Q: The target is a bacterial helix-turn-helix transcriptional regulator.

Target sequence: MDLFEIAEMVRERREAMGLTQAELAERSGVSRVRISHLESGRVFDMSFGKLSALLDACGMSLRVADTRDARPVFEEIRRENEDDLPGLG

Starting antibody Fv, numbered sequentially along each chain: VH: QVQLLESGGKLVKPGGSLRLSCAASGFTFSKNVMIWIRQAPGKGLEWISYISSSGSRTIYADSLMGRFTISRDNAKNSLYLQMNSLRTEDTAVYYCARGSFLFDPSSLYLFSKLHWGQGTLVTVSS VL: DIVMTQSPLSLPVTPGEPASISCRSSQSLEDDDGNTNLEWYLQKPGQSPQLLIYLVSNRESGVPDRFSGSGSGTDFTLKISRVEAEDAGVYYCMQLQIAPLTFGGGTKVEIK

Computed backbone of the complex, before any changes:
């Protein structure tokens, strides 16, 4: 899983939650322009803190796994809340 | 270590089709973004396309006008570029590249570095 | 698209002398994390490009310390403090601020 796939999941979850990009920006502290570029697949790099804040605002998180490269690996978020979309990762 | 080996470049006529391949080794191919970049003879570098690690997302340069299709086979550690309706302007060395997210602990930043293959020459001429 | 403009196009250099290459972007390469998404590559004759500098000023592993990058916003410089014969080739700047990835036109460094 890479940033382009995570960005697509963010868009899908944001739309399912009925949030605009501006509302997600307010919740996450990531600028609306940055979110727009991220969701359209135009962003190649991002701080770990901002990526985490964005995912948290969407009810998702990253988990680090040992993969010899020691890079963050996205995992499926398991939710028990009613009316949530299925978490996919 | 990390190796990317392009193949399939050859002489083709305008309007023709060609499929390029890139064989990957020395890294976990299925966890990396892959990229095609080309360089016309004596000219600069031009990005063509990238494909996400699972293959679920693809993005293309607008200048291609839908003539090229990027794909990957993670079971075979292979990246592909299908090129259709070739024009003389498509004459170039075609490079595959690995885009990897790297963590810089000093800045807490995820950034991407490119690792390039050796290139394969495509010549489009009558 | 972000346009990257390099100068000079050709730079003949006497061995042991410094070299300086300029790169300008049509838009700021600073993201809202405070990082500036600019890289430098060297393409030696007959080879594929190789990374020299990432995030403006960080040398890639194995790159000699005679190479240094600087700049911010839209204006960037690659300096070679004392050019060696192995430094000959074409130097490219590349931005990763926003897709599509775009490159400068290249600067050919020739050893006199």

A: All structures and binding outcomes here are computed predictions, not measurements.

Q: In the first trial, what effect does VH Ser56→Leu have on binding?

A: Predicted binding suffers. In CDR-H2, the serine hydrogen-bonds to the target's Glu5, which leucine only grazes. VH Arg57 gains a salt bridge to target Glu8, but that apparently cannot make up for the missing hydroxyl. The starting design remains the reference.

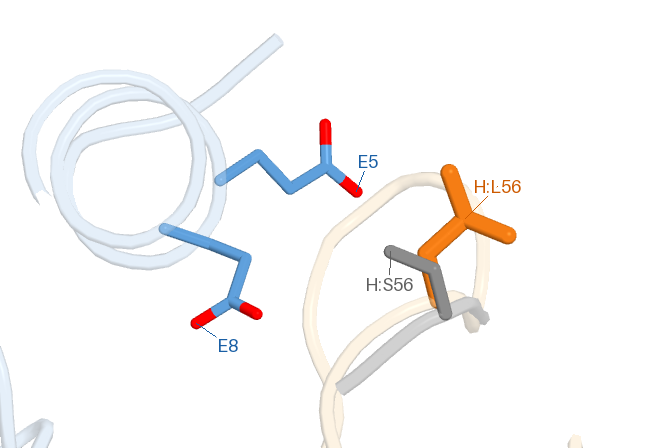
VH Ser56→Leu near Glu5 and Glu8, with the old side chain gray, the new one orange and target residues blue. In every panel, a dashed line is a polar contact in that particular model; the discussion ignores those that don't recur across predictions.

Q: Is binding diminished in the VL Asp33→Leu variant?

A: Yes, the model expects weaker binding. This CDR-L1 aspartate forms salt bridges with the target's Arg34 and Lys50 and hydrogen-bonds to its Ser47. Leucine can do neither, and the variant has no reliable pose.

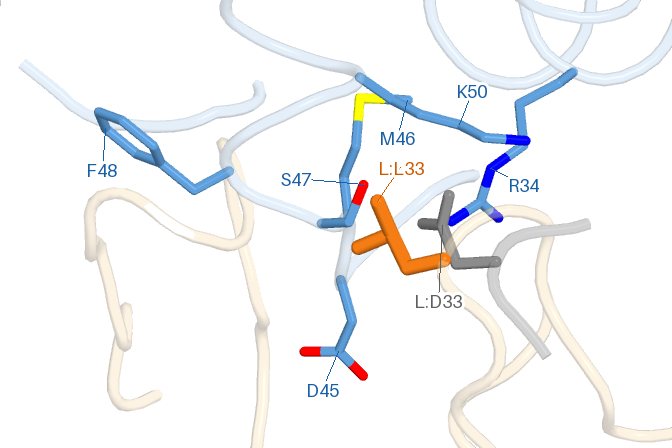
VL Asp33→Leu laid onto the reference pose, near target Arg34, Ser47 and Lys50.

Q: How does VH Ser52→Gly affect the bound state?

A: It is predicted to be destabilised. This CDR-H2 serine rests against target Glu5 and hydrogen-bonds to it. Glycine removes the side chain and may loosen the loop, though the new pose is too uncertain to tell.

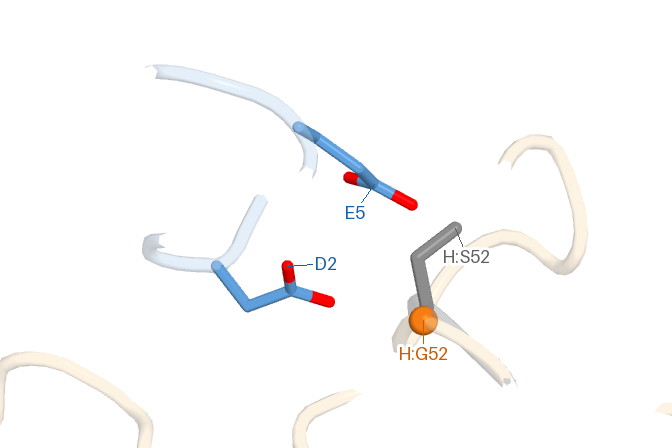
VH Ser52→Gly beside target Asp2 and Glu5.

Q: Is complex formation favoured or disfavoured by VH Ser53→Arg?

A: Strongly disfavoured, in the prediction. The serine, also in CDR-H2, hydrogen-bonds to the target's Asp2 and Glu5. Arginine might seem a natural partner for two acids, but no dependable pose emerges, perhaps because it is too long to fit.

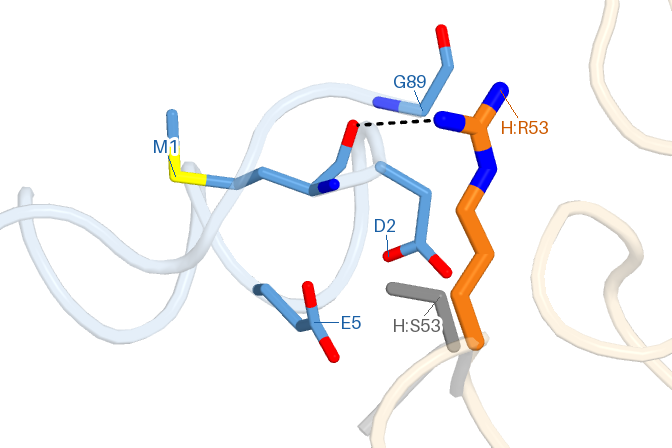
VH Ser53→Arg near target Met1, Asp2 and Glu5.

Q: What does VH Ser53→Ala do to binding?

A: Computed binding suffers, and the pose is unresolved. Alanine is small enough but cannot make the side-chain hydrogen bonds to target Asp2 and Glu5. Together with the arginine result, this suggests that both compactness and the hydroxyl matter.

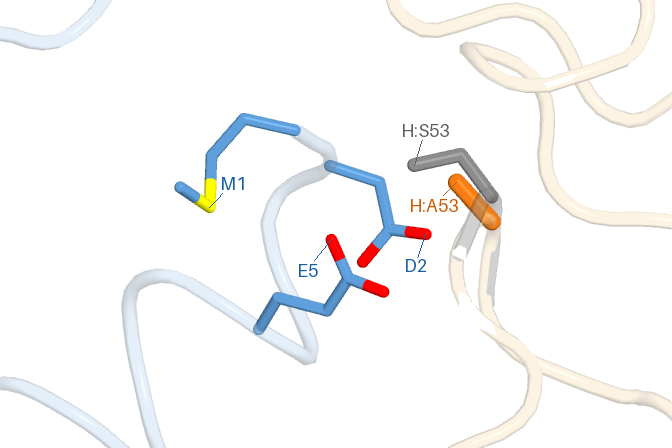
VH Ser53→Ala near target Met1, Asp2 and Glu5.

Q: Does VL Leu101→Gln diminish binding?

A: Yes, predicted binding falls. This CDR-L3 leucine lies against the target's Phe44, as does VH Tyr50. The model cannot place the variant with confidence, but a polar amide is plausibly a poorer neighbour for that ring.

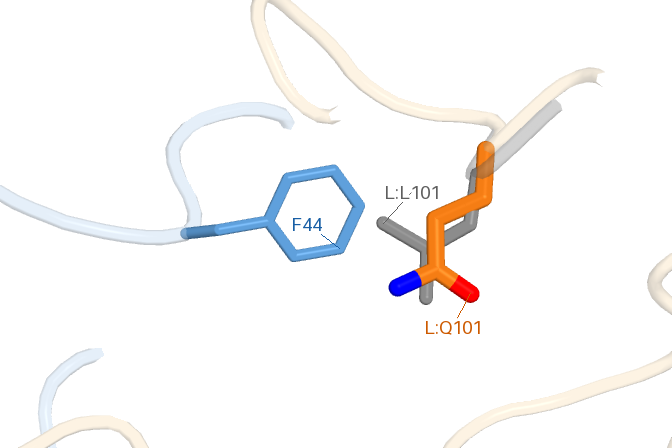
VL Leu101→Gln beside target Phe44.

Q: What is the impact of VL Ile98→Tyr on the bound state?

A: It is greatly destabilised in the model. The isoleucine, in CDR-L3, nestles against target His37 and Arg42. Tyrosine yields no trustworthy pose, so a poor fit for its longer, rigid side chain is only an inference.

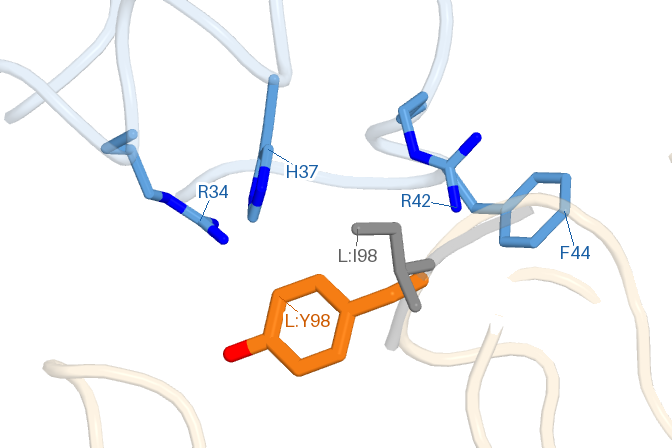
VL Ile98→Tyr near target His37 and Arg42.

Q: Does VL Ala99→Gln favour or disfavour the complex?

A: It is expected to disfavour it heavily. This CDR-L3 alanine touches target Arg42 and Phe44 and makes a backbone-to-backbone hydrogen bond with Arg42. The variant's placement is uncertain, but such a close approach probably leaves little room for glutamine.

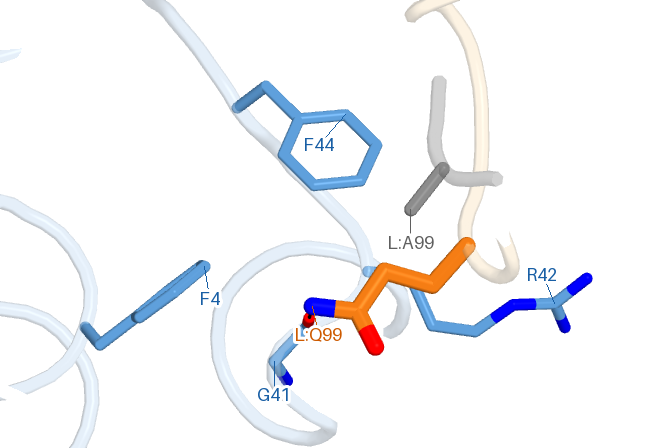
VL Ala99→Gln near target Arg42 and Phe44.

Q: How does binding respond to VL Ala99→Tyr?

A: It suffers in the prediction, again without a settled pose. Both replacements are larger than alanine and may disturb the backbone pairing with target Arg42. The contacts do not explain why tyrosine costs less than glutamine.

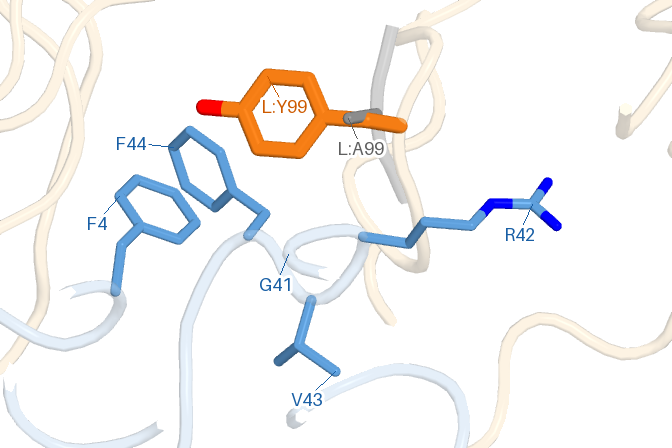
VL Ala99→Tyr near target Gly41, Arg42 and Phe44.

Q: Is binding reduced with VL Ile98→Trp?

A: Yes, modelled binding is reduced, and no convincing pose appears. With both aromatics faring worse, the surface at target His37 and Arg42 seems to prefer a compact aliphatic group. Size cannot be everything, since tryptophan does less harm than tyrosine.

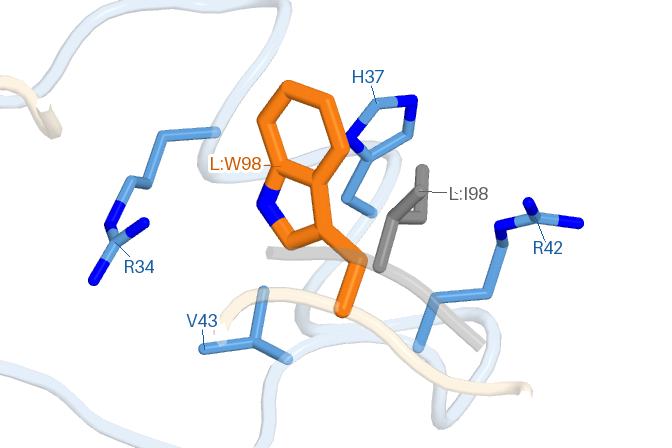
VL Ile98→Trp near target His37 and Arg42.

Q: What happens to the bound state with VL Asp33→Thr?

A: It is predicted to be less stable. Threonine sits against target Met46 and Ser47 but lacks the aspartate's salt bridges and hydrogen bonds. VL Asp32 also loses its backbone bond to target Lys50, and VL Asp31 comes close to the like-charged target Asp45. As with leucine, the missing charge is a likely cause.

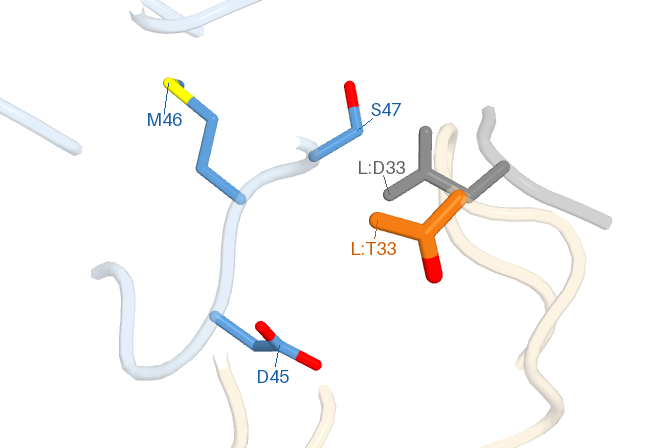
VL Asp33→Thr near target Asp45, Met46 and Ser47, with the old binder laid onto the new pose.

Q: Is complex formation helped or hindered by VH Ser52→Glu?

A: Severely hindered, the model predicts. The pose is unreliable, but the mutation replaces a hydrogen-bond donor to target Glu5 with a larger acid that would probably repel it. Neither glycine nor glutamate supplies the serine's hydroxyl.

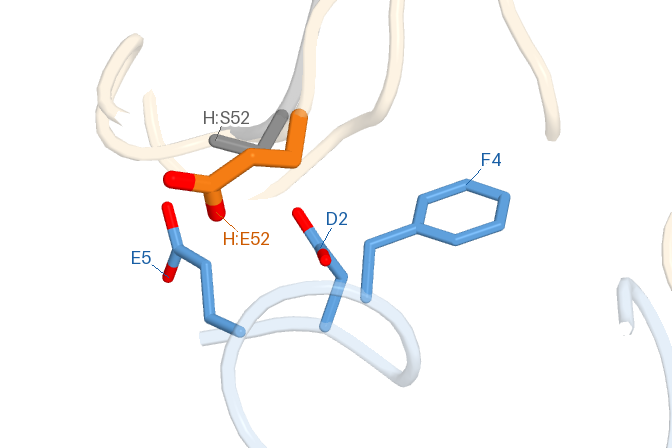
VH Ser52→Glu laid onto the reference pose, near target Asp2, Phe4 and Glu5.

Q: How would you characterise the effect of VL Asp31→Asn?

A: Predicted binding improves greatly, and this variant becomes the reference. In CDR-L1, the aspartate only brushes target Arg34, while asparagine brushes both Arg34 and Asp45. VH Tyr109 gains a hydrogen bond to target Asp45, and VH Ser112 gains one to the backbone of target Phe44.

Some contacts with target Ser47 and Lys50 drop away, including the VL Asp33 salt bridge to Lys50. The likely benefit is the removal of a negative charge near Asp45 with little change in shape.

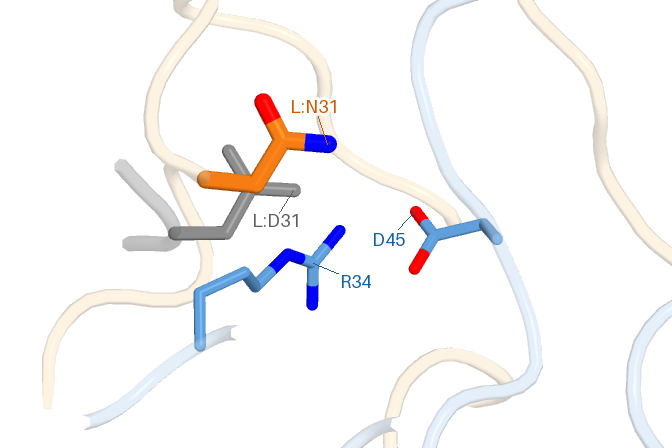
VL Asp31→Asn near target Arg34 and Asp45.

Q: With VL Asn31 in place, does VL Ile98→Tyr diminish binding?

A: Yes, sharply, according to the model. Tyrosine keeps no consistent hold on the target, where isoleucine touches His37 and Arg42, and VH Phe101 loses contact with target Phe4 and Phe44. VL Asp33 regains its lost bonds, yet the tyrosine appears to fit poorly in both backgrounds.

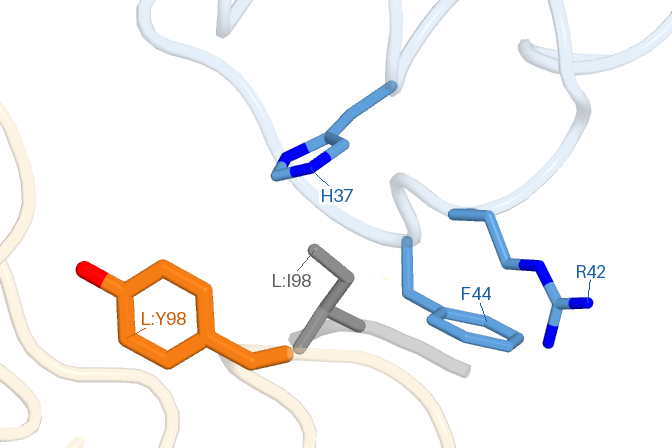
VL Ile98→Tyr near target His37, Arg42 and Phe44.

Q: How is the bound state affected by VL Asn31→Gln?

A: The prediction has it destabilised. Glutamine still skims target Arg34 but no longer Asp45. Both amides are neutral, so the shorter reach of asparagine seems to matter too, although such light contacts explain little.

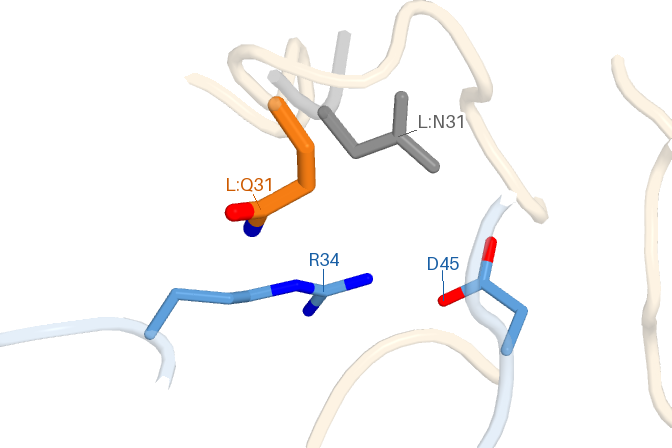
VL Asn31→Gln near target Arg34 and Asp45.

Q: Is the complex favoured or disfavoured by VH Lys31→Glu?

A: Favoured, in the prediction, so it joins VL Asn31 in the reference. The CDR-H1 lysine has no lasting target contact, whereas glutamate forms a salt bridge with target Arg71, which plausibly explains the gain. VH Ser56 also picks up a hydrogen bond to target Glu8. In CDR-H3, Phe103 and Leu110 gain contact with target Val64 and Phe48 respectively, while Phe101 leaves target Phe4 and Phe44.

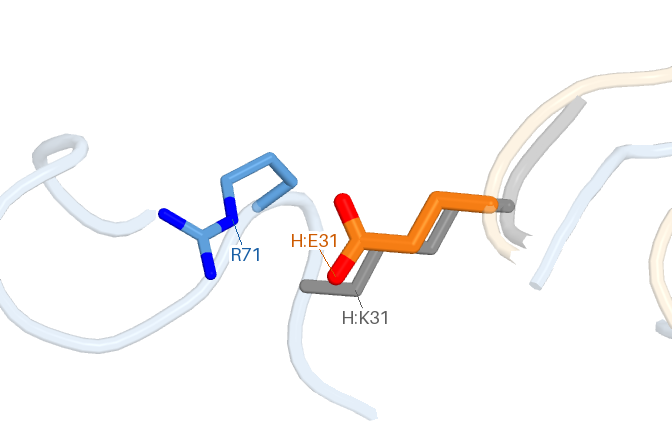
VH Lys31→Glu beside target Arg71.

Q: What effect does VH Arg57→Phe have on binding?

A: Computed binding suffers badly. The CDR-H2 arginine lies against target Phe4 and Gly41 and hydrogen-bonds to the backbone of target Glu39, despite sitting near the like-charged Arg11. Phenylalanine touches only Ser40 and Gly41. The VH Ser52 bond to target Glu5 also goes, as do contacts from VL Leu96 and Gln97 to target Phe44. The arginine's reach and hydrogen bonding seem to outweigh any repulsion.

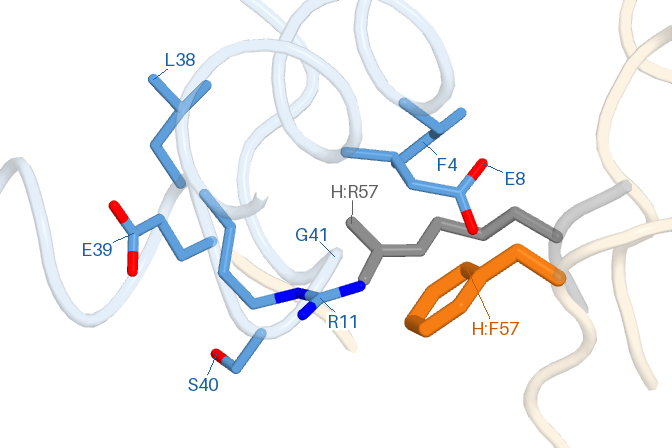
VH Arg57→Phe near target Phe4, Arg11, Glu39, Ser40 and Gly41.

Q: Is binding lessened in the VH Leu108→Ile variant?

A: Yes, it is predicted to weaken. This CDR-H3 leucine makes a backbone-to-backbone hydrogen bond with target Phe48. Isoleucine bonds to Met46 instead, with its side chain against Phe48 and Phe74. VH Phe101 loses target Leu3, and target Asp69 gains hydrogen bonds from VH Thr28 but lies near the like-charged VH Glu31. Branching closer to the backbone may shift how the loop sits.

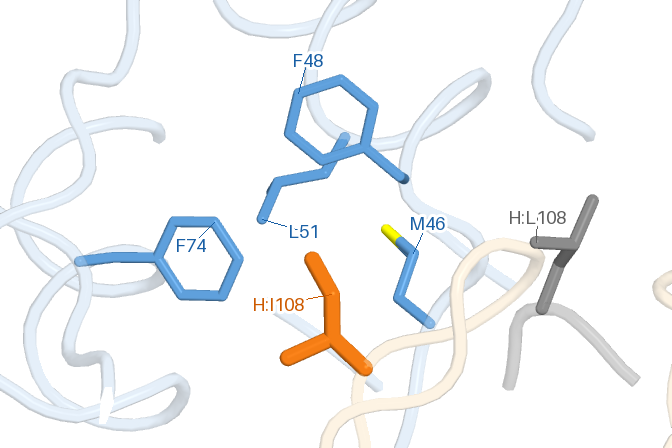
VH Leu108→Ile near target Met46, Phe48 and Phe74, with the old binder laid onto the new pose.

Q: Which design is best overall?

A: The one carrying VL Asp31→Asn and VH Lys31→Glu. It is predicted to bind far better than the start, with a confidently modelled interface in which VL Asp33 again pairs with target Lys50.

Final sequence: VH: QVQLLESGGKLVKPGGSLRLSCAASGFTFSENVMIWIRQAPGKGLEWISYISSSGSRTIYADSLMGRFTISRDNAKNSLYLQMNSLRTEDTAVYYCARGSFLFDPSSLYLFSKLHWGQGTLVTVSS VL: DIVMTQSPLSLPVTPGEPASISCRSSQSLENDDGNTNLEWYLQKPGQSPQLLIYLVSNRESGVPDRFSGSGSGTDFTLKISRVEAEDAGVYYCMQLQIAPLTFGGGTKVEIK

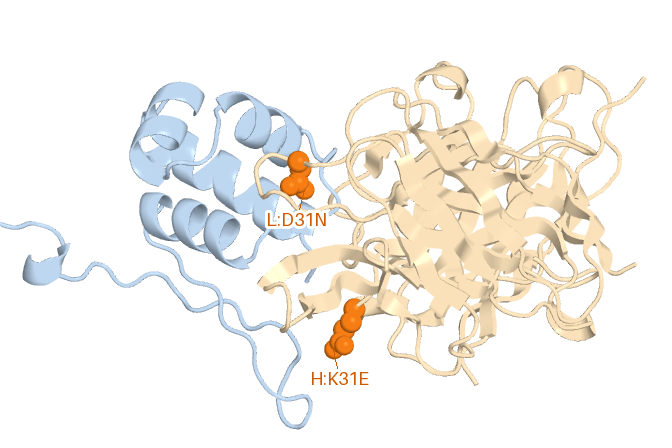
The whole final complex, with the target pale blue, the binder pale orange and the changed side chains as orange spheres.

Q: What does this target want from a binder?

A: The predictions favour small hydroxyl side chains at VH 52, 53 and 56, facing the target's acidic Asp2, Glu5 and Glu8, and arginine at VH 57 to reach the Glu39 backbone. Along the target surface from His37 to Phe48, they favour close backbone pairing and nonpolar contact, with isoleucine at VL 98, alanine at VL 99 and leucine at VL 101 and VH 108.

Charge is best matched locally: acids at VL 33 for target Arg34 and Lys50 and at VH 31 for target Arg71, but a short neutral amide at VL 31 near target Asp45. The predictions argue against bulk at VH 53 or VL 98 and 99, an acid at VH 52, and trading hydrogen-bonding side chains for hydrophobic ones.